# Designing a minibinder against a putative molybdopterin-dependent oxidoreductase

Target sequence: MTSLLVLSLCFGLAPTTASASAPAAAKVESLPFDPSAWKDLAQVELRVTESGKPVTYTGVPLAIVLKGQLEGKPAMAALRSLSDQVILVTAADGYRTAVSAAAVGMDPKGERYLLALKREGQPLGDQQGPVRLIVTGDPMHVRWVRMVSSLALVKIDLGN

Starting binder sequence: GEEERARRALQEFAQDMFAFMFRLMRAFEKQSKNMDPEERAEYMQLLALIFLDLLSEFEYFAENQDDFLEFFADLDDH

This is the structural model for those sequences.
Amino acid sequence: MTSLLVLSLCFGLAPTTASASAPAAAKVESLPFDPSAWKDLAQVELRVTESGKPVTYTGVPLAIVLKGQLEGKPAMAALRSLSDQVILVTAADGYRTAVSAAAVGMDPKGERYLLALKREGQPLGDQQGPVRLIVTGDPMHVRWVRMVSSLALVKIDLGN
Amino acid sequence: GEEERARRALQEFAQDMFAFMFRLMRAFEKQSKNMDPEERAEYMQLLALIFLDLLSEFEYFAENQDDFLEFFADLDDH
Repeated sequence: MTSLLVLSLCFGLAPTTASASAPAAAKVESLPFDPSAWKDLAQVELRVTESGKPVTYTGVPLAIVLKGQLEGKPAMAALRSLSDQVILVTAADGYRTAVSAAAVGMDPKGERYLLALKREGQPLGDQQGPVRLIVTGDPMHVRWVRMVSSLALVKIDLGN
Repeated sequence: GEEERARRALQEFAQDMFAFMFRLMRAFEKQSKNMDPEERAEYMQLLALIFLDLLSEFEYFAENQDDFLEFFADLDDH
């Protein structure tokens, strides 16, 4: 993984975020985004490596935003229905990333995908908060979106 | 039993992930040829995000199969 690959992804992500839309070949559904309500939920601590040092983030599992897709249904069928969908995570400045909706649904404890509200026990600062996405197993941290402002479920039209 | 069901569920999710990746490649081939350059660039940007995530998921899946088996074994799906 070279710096050219990372630059290409960052460059490709930045110029199109102002539209806030997906191409015509995609369906977009807003997901719940309510950080003030998340503060009242059971908090999860996630210990990760950041710049070579252990850091603890505190927040809620990203899976909570999939409640409408998962609750009240047979669990396996609901998870499989998410297998062709992604969660599009958008920052206040328009930076975006995608994460598999099914993978998030299989992470109810927030061990892989955390909507962080605190870092090292303190609320996130102005350059990261109020919400940051933490993704374990992402060594380049390209999916650790700062200043998350919206979440959407996206299904690409895969044709017939 | 429960262990056999969990292994089957693991296989089905692995198949779903591969099928999704394959179908995305086919959809890109079919849909992009009729797009103007600006629309195609937006489509390719979204696909690049999705493929990056899928590659990360395949790697994580391969490295953590026991965790997935435990998840499916504990899943209440009657």

Every structure here is predicted, and every statement about binding is inferred from those predictions, not measured.

## The end of helix 2

Round 1 changes binder residue F72 to leucine, and in the prediction the F72L mutant looks like a step backward. Near the end of helix 2, F72 lies against target M76 and M106, whereas leucine reaches only M106. The larger ring probably suits this site because it spans both methionines. The starting design remains the baseline, which is replaced only when a variant improves on it.

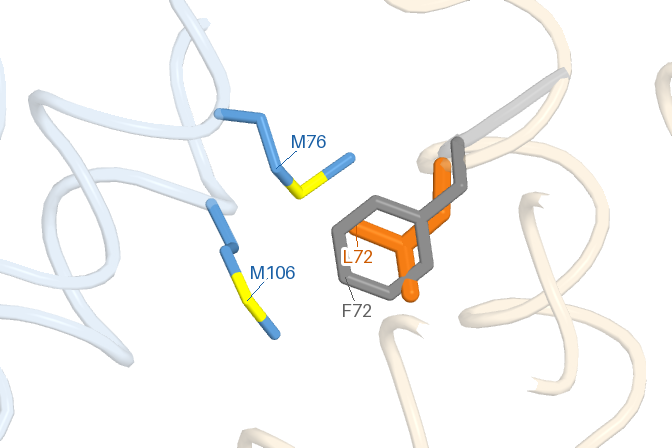
F72L beside target M76 and M106, with the old side chain gray, the new one orange and target residues blue. In every panel, a dashed line is a polar contact in that particular model; only those that persist from model to model count as bonds in the text.

Round 2 puts K30Q/F71I into the binder, and predicted affinity falls sharply. Binder F71 covers a hydrophobic patch of target L79, M106 and P108, but isoleucine only grazes M106. Position 30 makes no steady contact in either form, so the lost ring is the likelier cause, although the two changes are not separated.

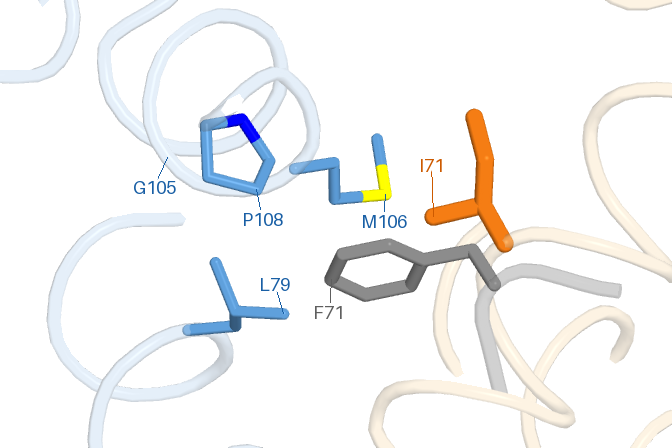
F71I with target L79, G105, M106 and P108.

## Along the binder's helices

Round 3 assesses Y43F/Q45Y, and the binder is predicted to perform much like the baseline. Early in helix 2, position 43 trades target P23 and A25 for I156. The new Y45 rests against target R96, and binder E42 gains a salt bridge to that arginine. These added contacts bring no clear benefit, and the pair is not kept.

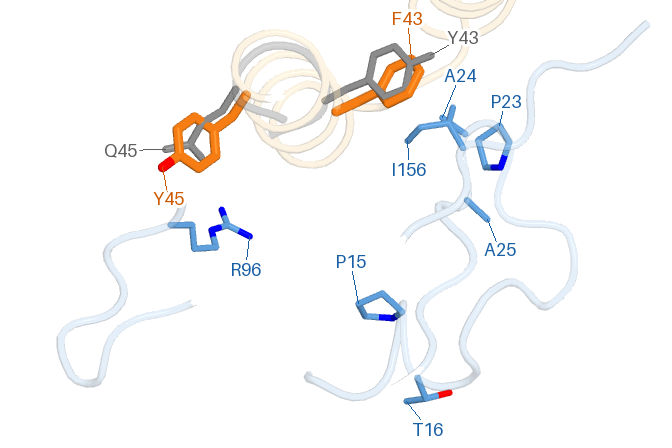
Y43F/Q45Y with target residues including P23, A25, R96 and I156.

In round 4, the computed affinity conferred by F68W/L75W trails far behind the baseline's. Binder W68 still meets target M106, while W75, in the loop after helix 2, keeps target A75 but loses M76. Helix 1 contacts also rearrange around target R80 and S83. One or both tryptophans may be too bulky to sit well here.

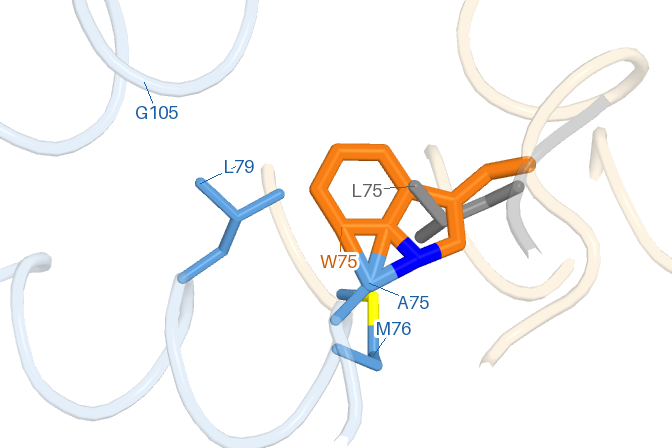
L75W with target A75, M76, L79 and G105.

Round 5 places R23K/L49M on the binder: predicted binding is far below the baseline. Binder K23, in helix 1, touches target L158 as the arginine does. In helix 2, L49 lies across target R96 and T97, and methionine retains only T97. The pose shifts, and binder L46 and I50 both leave target I156. Two chemically mild changes thus disturb packing beyond their own sites, though neither can be singled out.

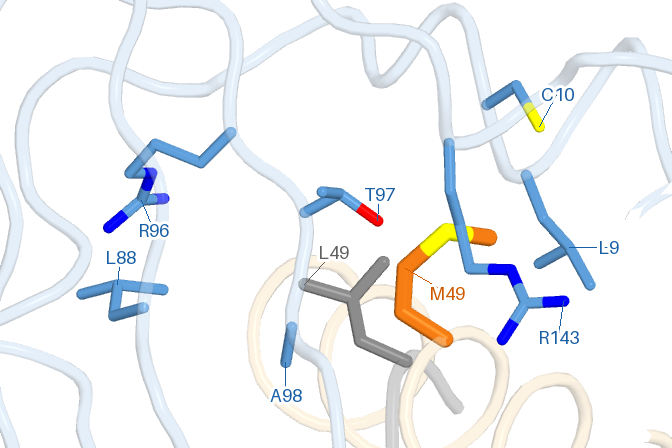
L49M with target residues including L88, R96, T97 and A98.

Round 6 tests F20L, under which interaction with the target is expected to be strongly disfavored. In helix 1, binder F20 spans target D84 and L158, while leucine reaches only D84. Binder I50 also loses target I156, and helix 1 loses packing against target R80 and S83. In this baseline, the ring may help seat both helices.

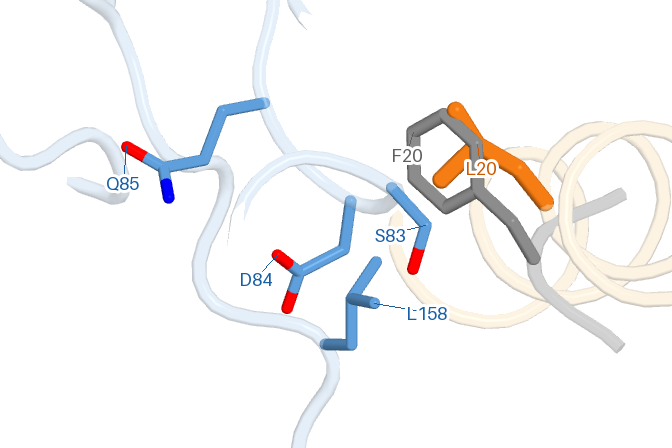
F20L with target S83, D84, Q85 and L158.

## The middle of helix 2

In round 7, the L49K mutant looks like a large step backward in the prediction. No reliable pose emerges, so there are no new contacts to compare. Binder L49 sits against target R96 and T97, and lysine there would plausibly bring a positive charge close to the arginine while giving up leucine's branched, nonpolar surface.

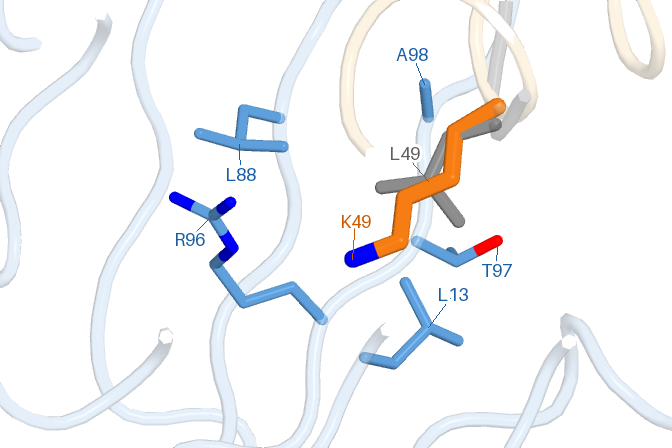
L49K laid onto the earlier design's pose, with target L13, L88, R96, T97 and A98.

Round 8 puts Y43F/D53A into the binder, and predicted affinity rises. Binder F43 contacts target A25 and I156. Binder A53 stays against target A98 and V99, but gives up the aspartate's hydrogen bond to the backbone of target S100 and its salt bridge to target R143.

Polar bonds do not always repay the cost of stripping water from a charged group, and alanine, which also favors helices, may better suit this nonpolar stretch of strand. The earlier pair containing Y43F made little difference, which hints at D53A, but neither change is tested alone. Both enter the new baseline.

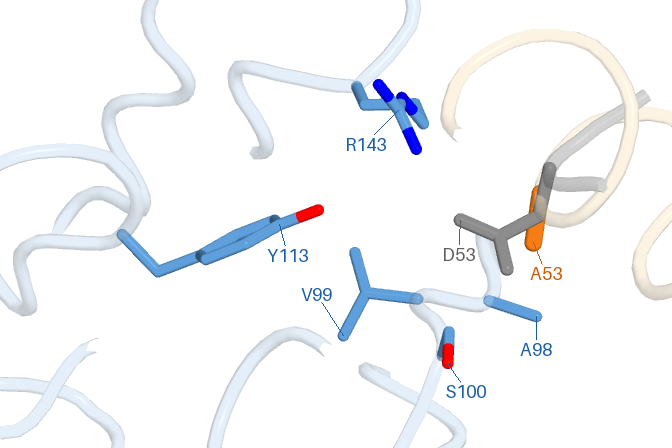
D53A with target A98, V99, S100, Y113 and R143.

Round 9 assesses S56L, and the binder is predicted to outperform the baseline. One turn beyond A53, binder S56 only brushes target R143. Leucine packs against both R143 and target P139. A proline ring and the carbon stem of an arginine offer nonpolar surface, and covering it probably accounts for the gain. S56L is carried forward.

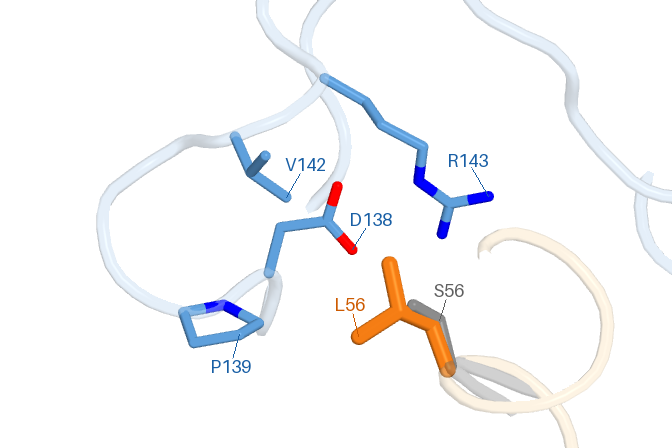
S56L with target D138, P139, V142 and R143.

In round 10, the modelled affinity conferred by A53I trails that of the baseline. Isoleucine keeps target A98 and V99 and adds V86, but binder L49 loses target R96 and binder L56 loses target R143. The larger, branched side chain seems to unsettle its neighbors. With aspartate and isoleucine both appearing in poorer designs, position 53 probably needs to be small as well as nonpolar.

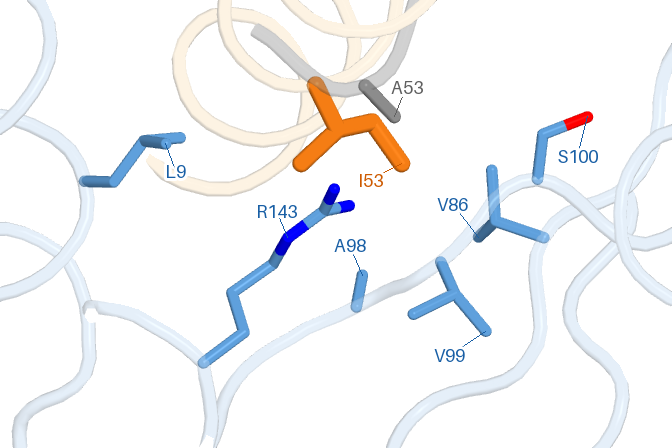
A53I with target residues including V86, A98, V99 and R143.

Round 11 places L56Q on the binder: predicted binding is down from the baseline. Glutamine lies along target R143 and hydrogen-bonds to it, but leaves target P139 uncovered. Like serine, it lacks the proline contact, which suggests that hydrophobic coverage is worth more here than a hydrogen bond. L56 stays.

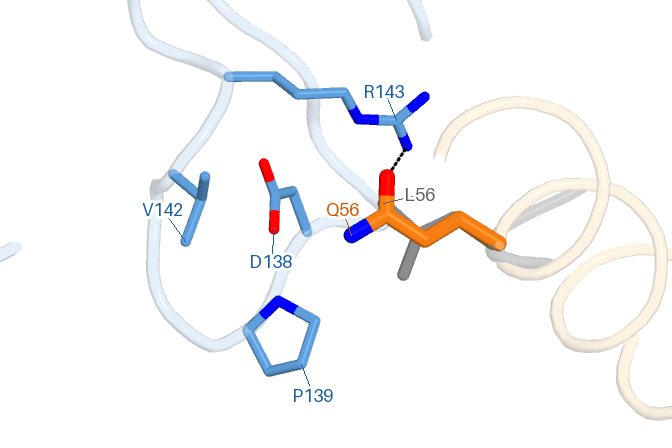
L56Q with target D138, P139, V142 and R143.

## Around target M76 and M106

Round 12 tests F71H/D77R, under which interaction with the target is expected to be disfavored. Binder H71 scarcely reaches target M106 and loses L79 and P108, so a smaller, polar ring seems a poor substitute for phenylalanine. In the binder's terminal loop, D77 hydrogen-bonds to the backbone of target A75 and M76, whereas arginine finds no lasting contact. Either loss could explain the result.

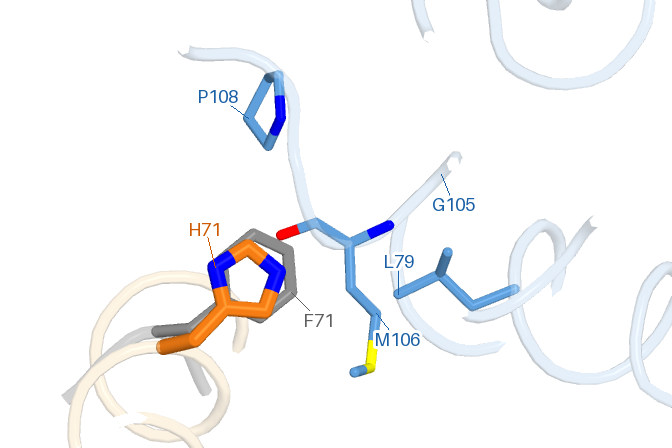
F71H with target L79, G105, M106 and P108.

In round 13, the F13W/F72H mutant looks like a large step backward in predicted binding. In helix 1, binder F13 touches target A102 and M106, and tryptophan keeps only M106. Binder H72 lets go of both target methionines. Binder A9 also leaves target M76, and the salt bridge from binder D16 to target R80 breaks. This end of the interface appears to loosen as a whole, though the share of each change is unknown.

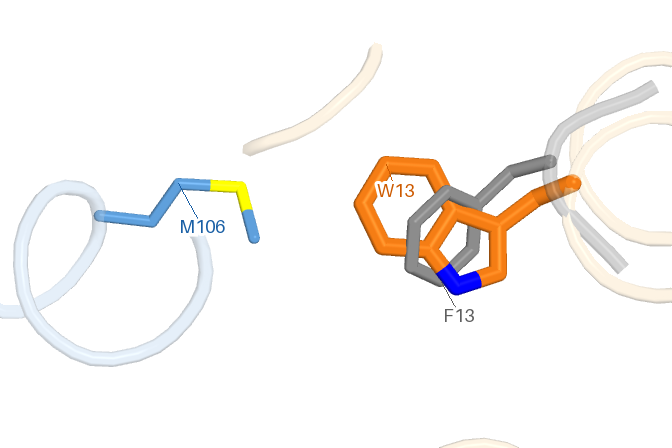
F13W beside target M106, with the old binder laid onto the new pose.

## Near target I156 and P23

Round 14 puts I50W into the binder, and predicted affinity falls steeply. Binder I50 fits against target V86 and I156. Tryptophan keeps both and adds Q85, V154 and K155, yet binder L24 loses target L158 and binder F43 loses target A25. The big ring probably acts as a wedge, gaining contacts of its own while displacing those around it.

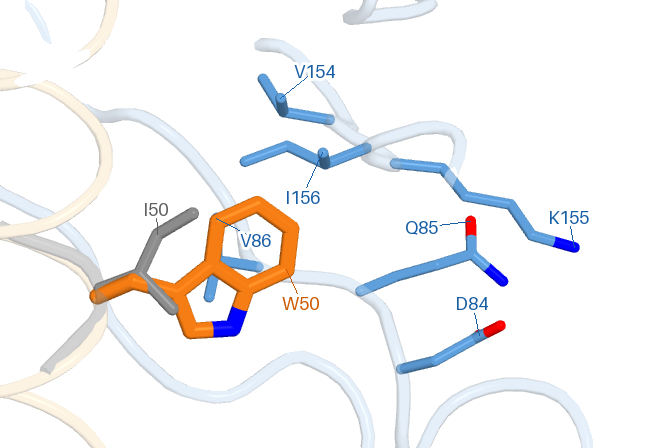
I50W with target residues including Q85, V86, V154, K155 and I156.

Round 15 assesses E39W/Q45R, and the binder is predicted to underperform the baseline. Binder W39 only skims target P23, so its bulk adds little. Binder R45 brings a positive charge close to target R96, and binder Q31 loses its hydrogen bond to the backbone of target D157. Charge repulsion is a plausible cause, but it is not isolated.

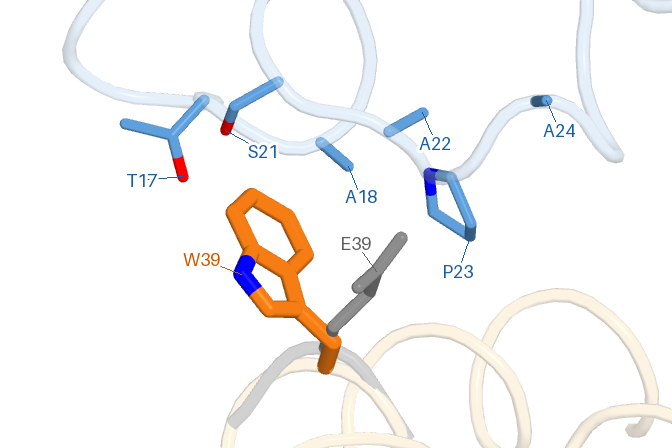
E39W with target residues including S21, A22, P23 and A24.

## Binder contacts with target M106 and L158

In round 16, the predicted affinity conferred by F68M about equals that of the baseline. Methionine contacts target M106 just as phenylalanine does, so binder position 68 appears not to require a ring. With no gain, F68 stays.

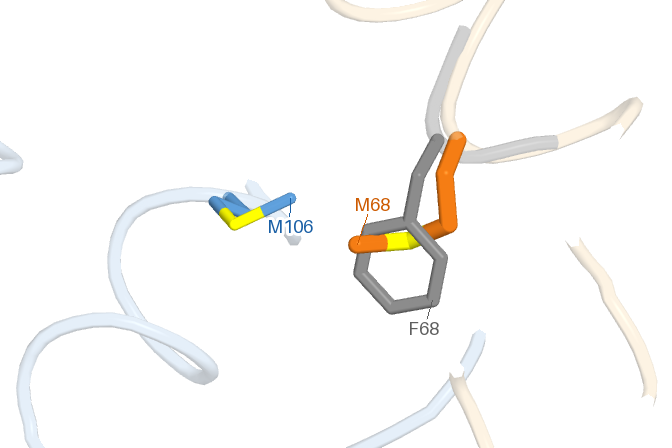
F68M beside target M106.

Round 17 places F20L/D67Q on the binder: predicted binding is roughly level with the baseline. Position 67 has no steady contact before or after. Binder L20 again keeps target D84 and loses L158, but this time binder I50 holds on to target I156. The changes adopted since round 6 may make the pose more tolerant, or D67Q may compensate; the contacts do not settle which. The pair is not kept.

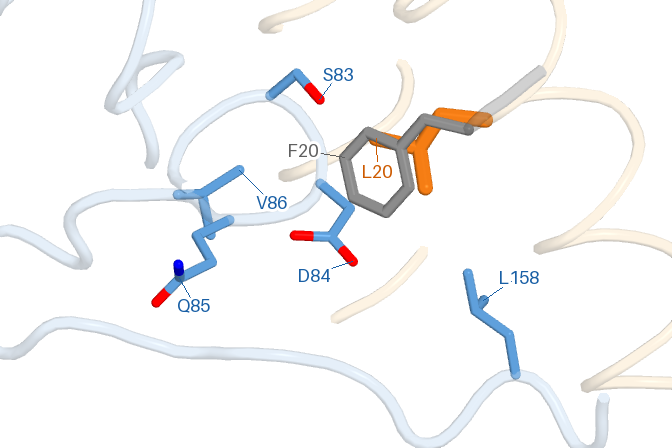
F20L with target S83, D84, Q85, V86 and L158.

## What the predictions favor

The best design is the round 9 baseline, carrying Y43F/D53A/S56L. It is predicted to bind far better than the starting design, and its interface is modelled with confidence.

Final binder sequence: GEEERARRALQEFAQDMFAFMFRLMRAFEKQSKNMDPEERAEFMQLLALIFLALLLEFEYFAENQDDFLEFFADLDDH

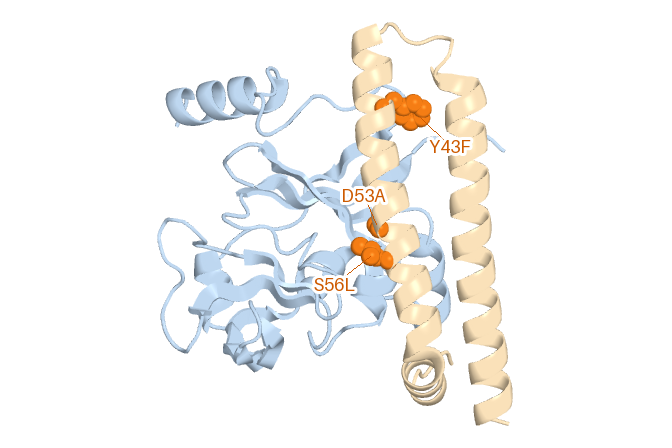
The final complex, with the target pale blue, the binder pale orange and side chains that differ from the start as orange spheres.

Around target M76, L79 and M106, the predictions favor phenylalanine at binder positions 13, 71 and 72, with L75 alongside and either phenylalanine or methionine at 68. Designs with smaller or more polar residues at 71 or 72, or with tryptophans in this cluster, fare worse.

Along the target's strands, they favor closely fitted nonpolar side chains: leucine at binder 49 against target R96 and T97, isoleucine at 50 against V86 and I156, and alanine at 53 against A98 and V99. Leucine at binder 56 covers target P139 and R143. Binder F43, L46 and L24 surround target I156, and F20 is the safer choice beside target L158.

The final design also retains polar links, mostly untested: binder E12 and D16 to target R80, binder E57 to target R112 and Y113, and binder Q31 and D77 to the target backbone. The predictions argue against positive charge near target R96, extra bulk at binder 50 or 53, and trading nonpolar coverage at binder 56 for a hydrogen bond.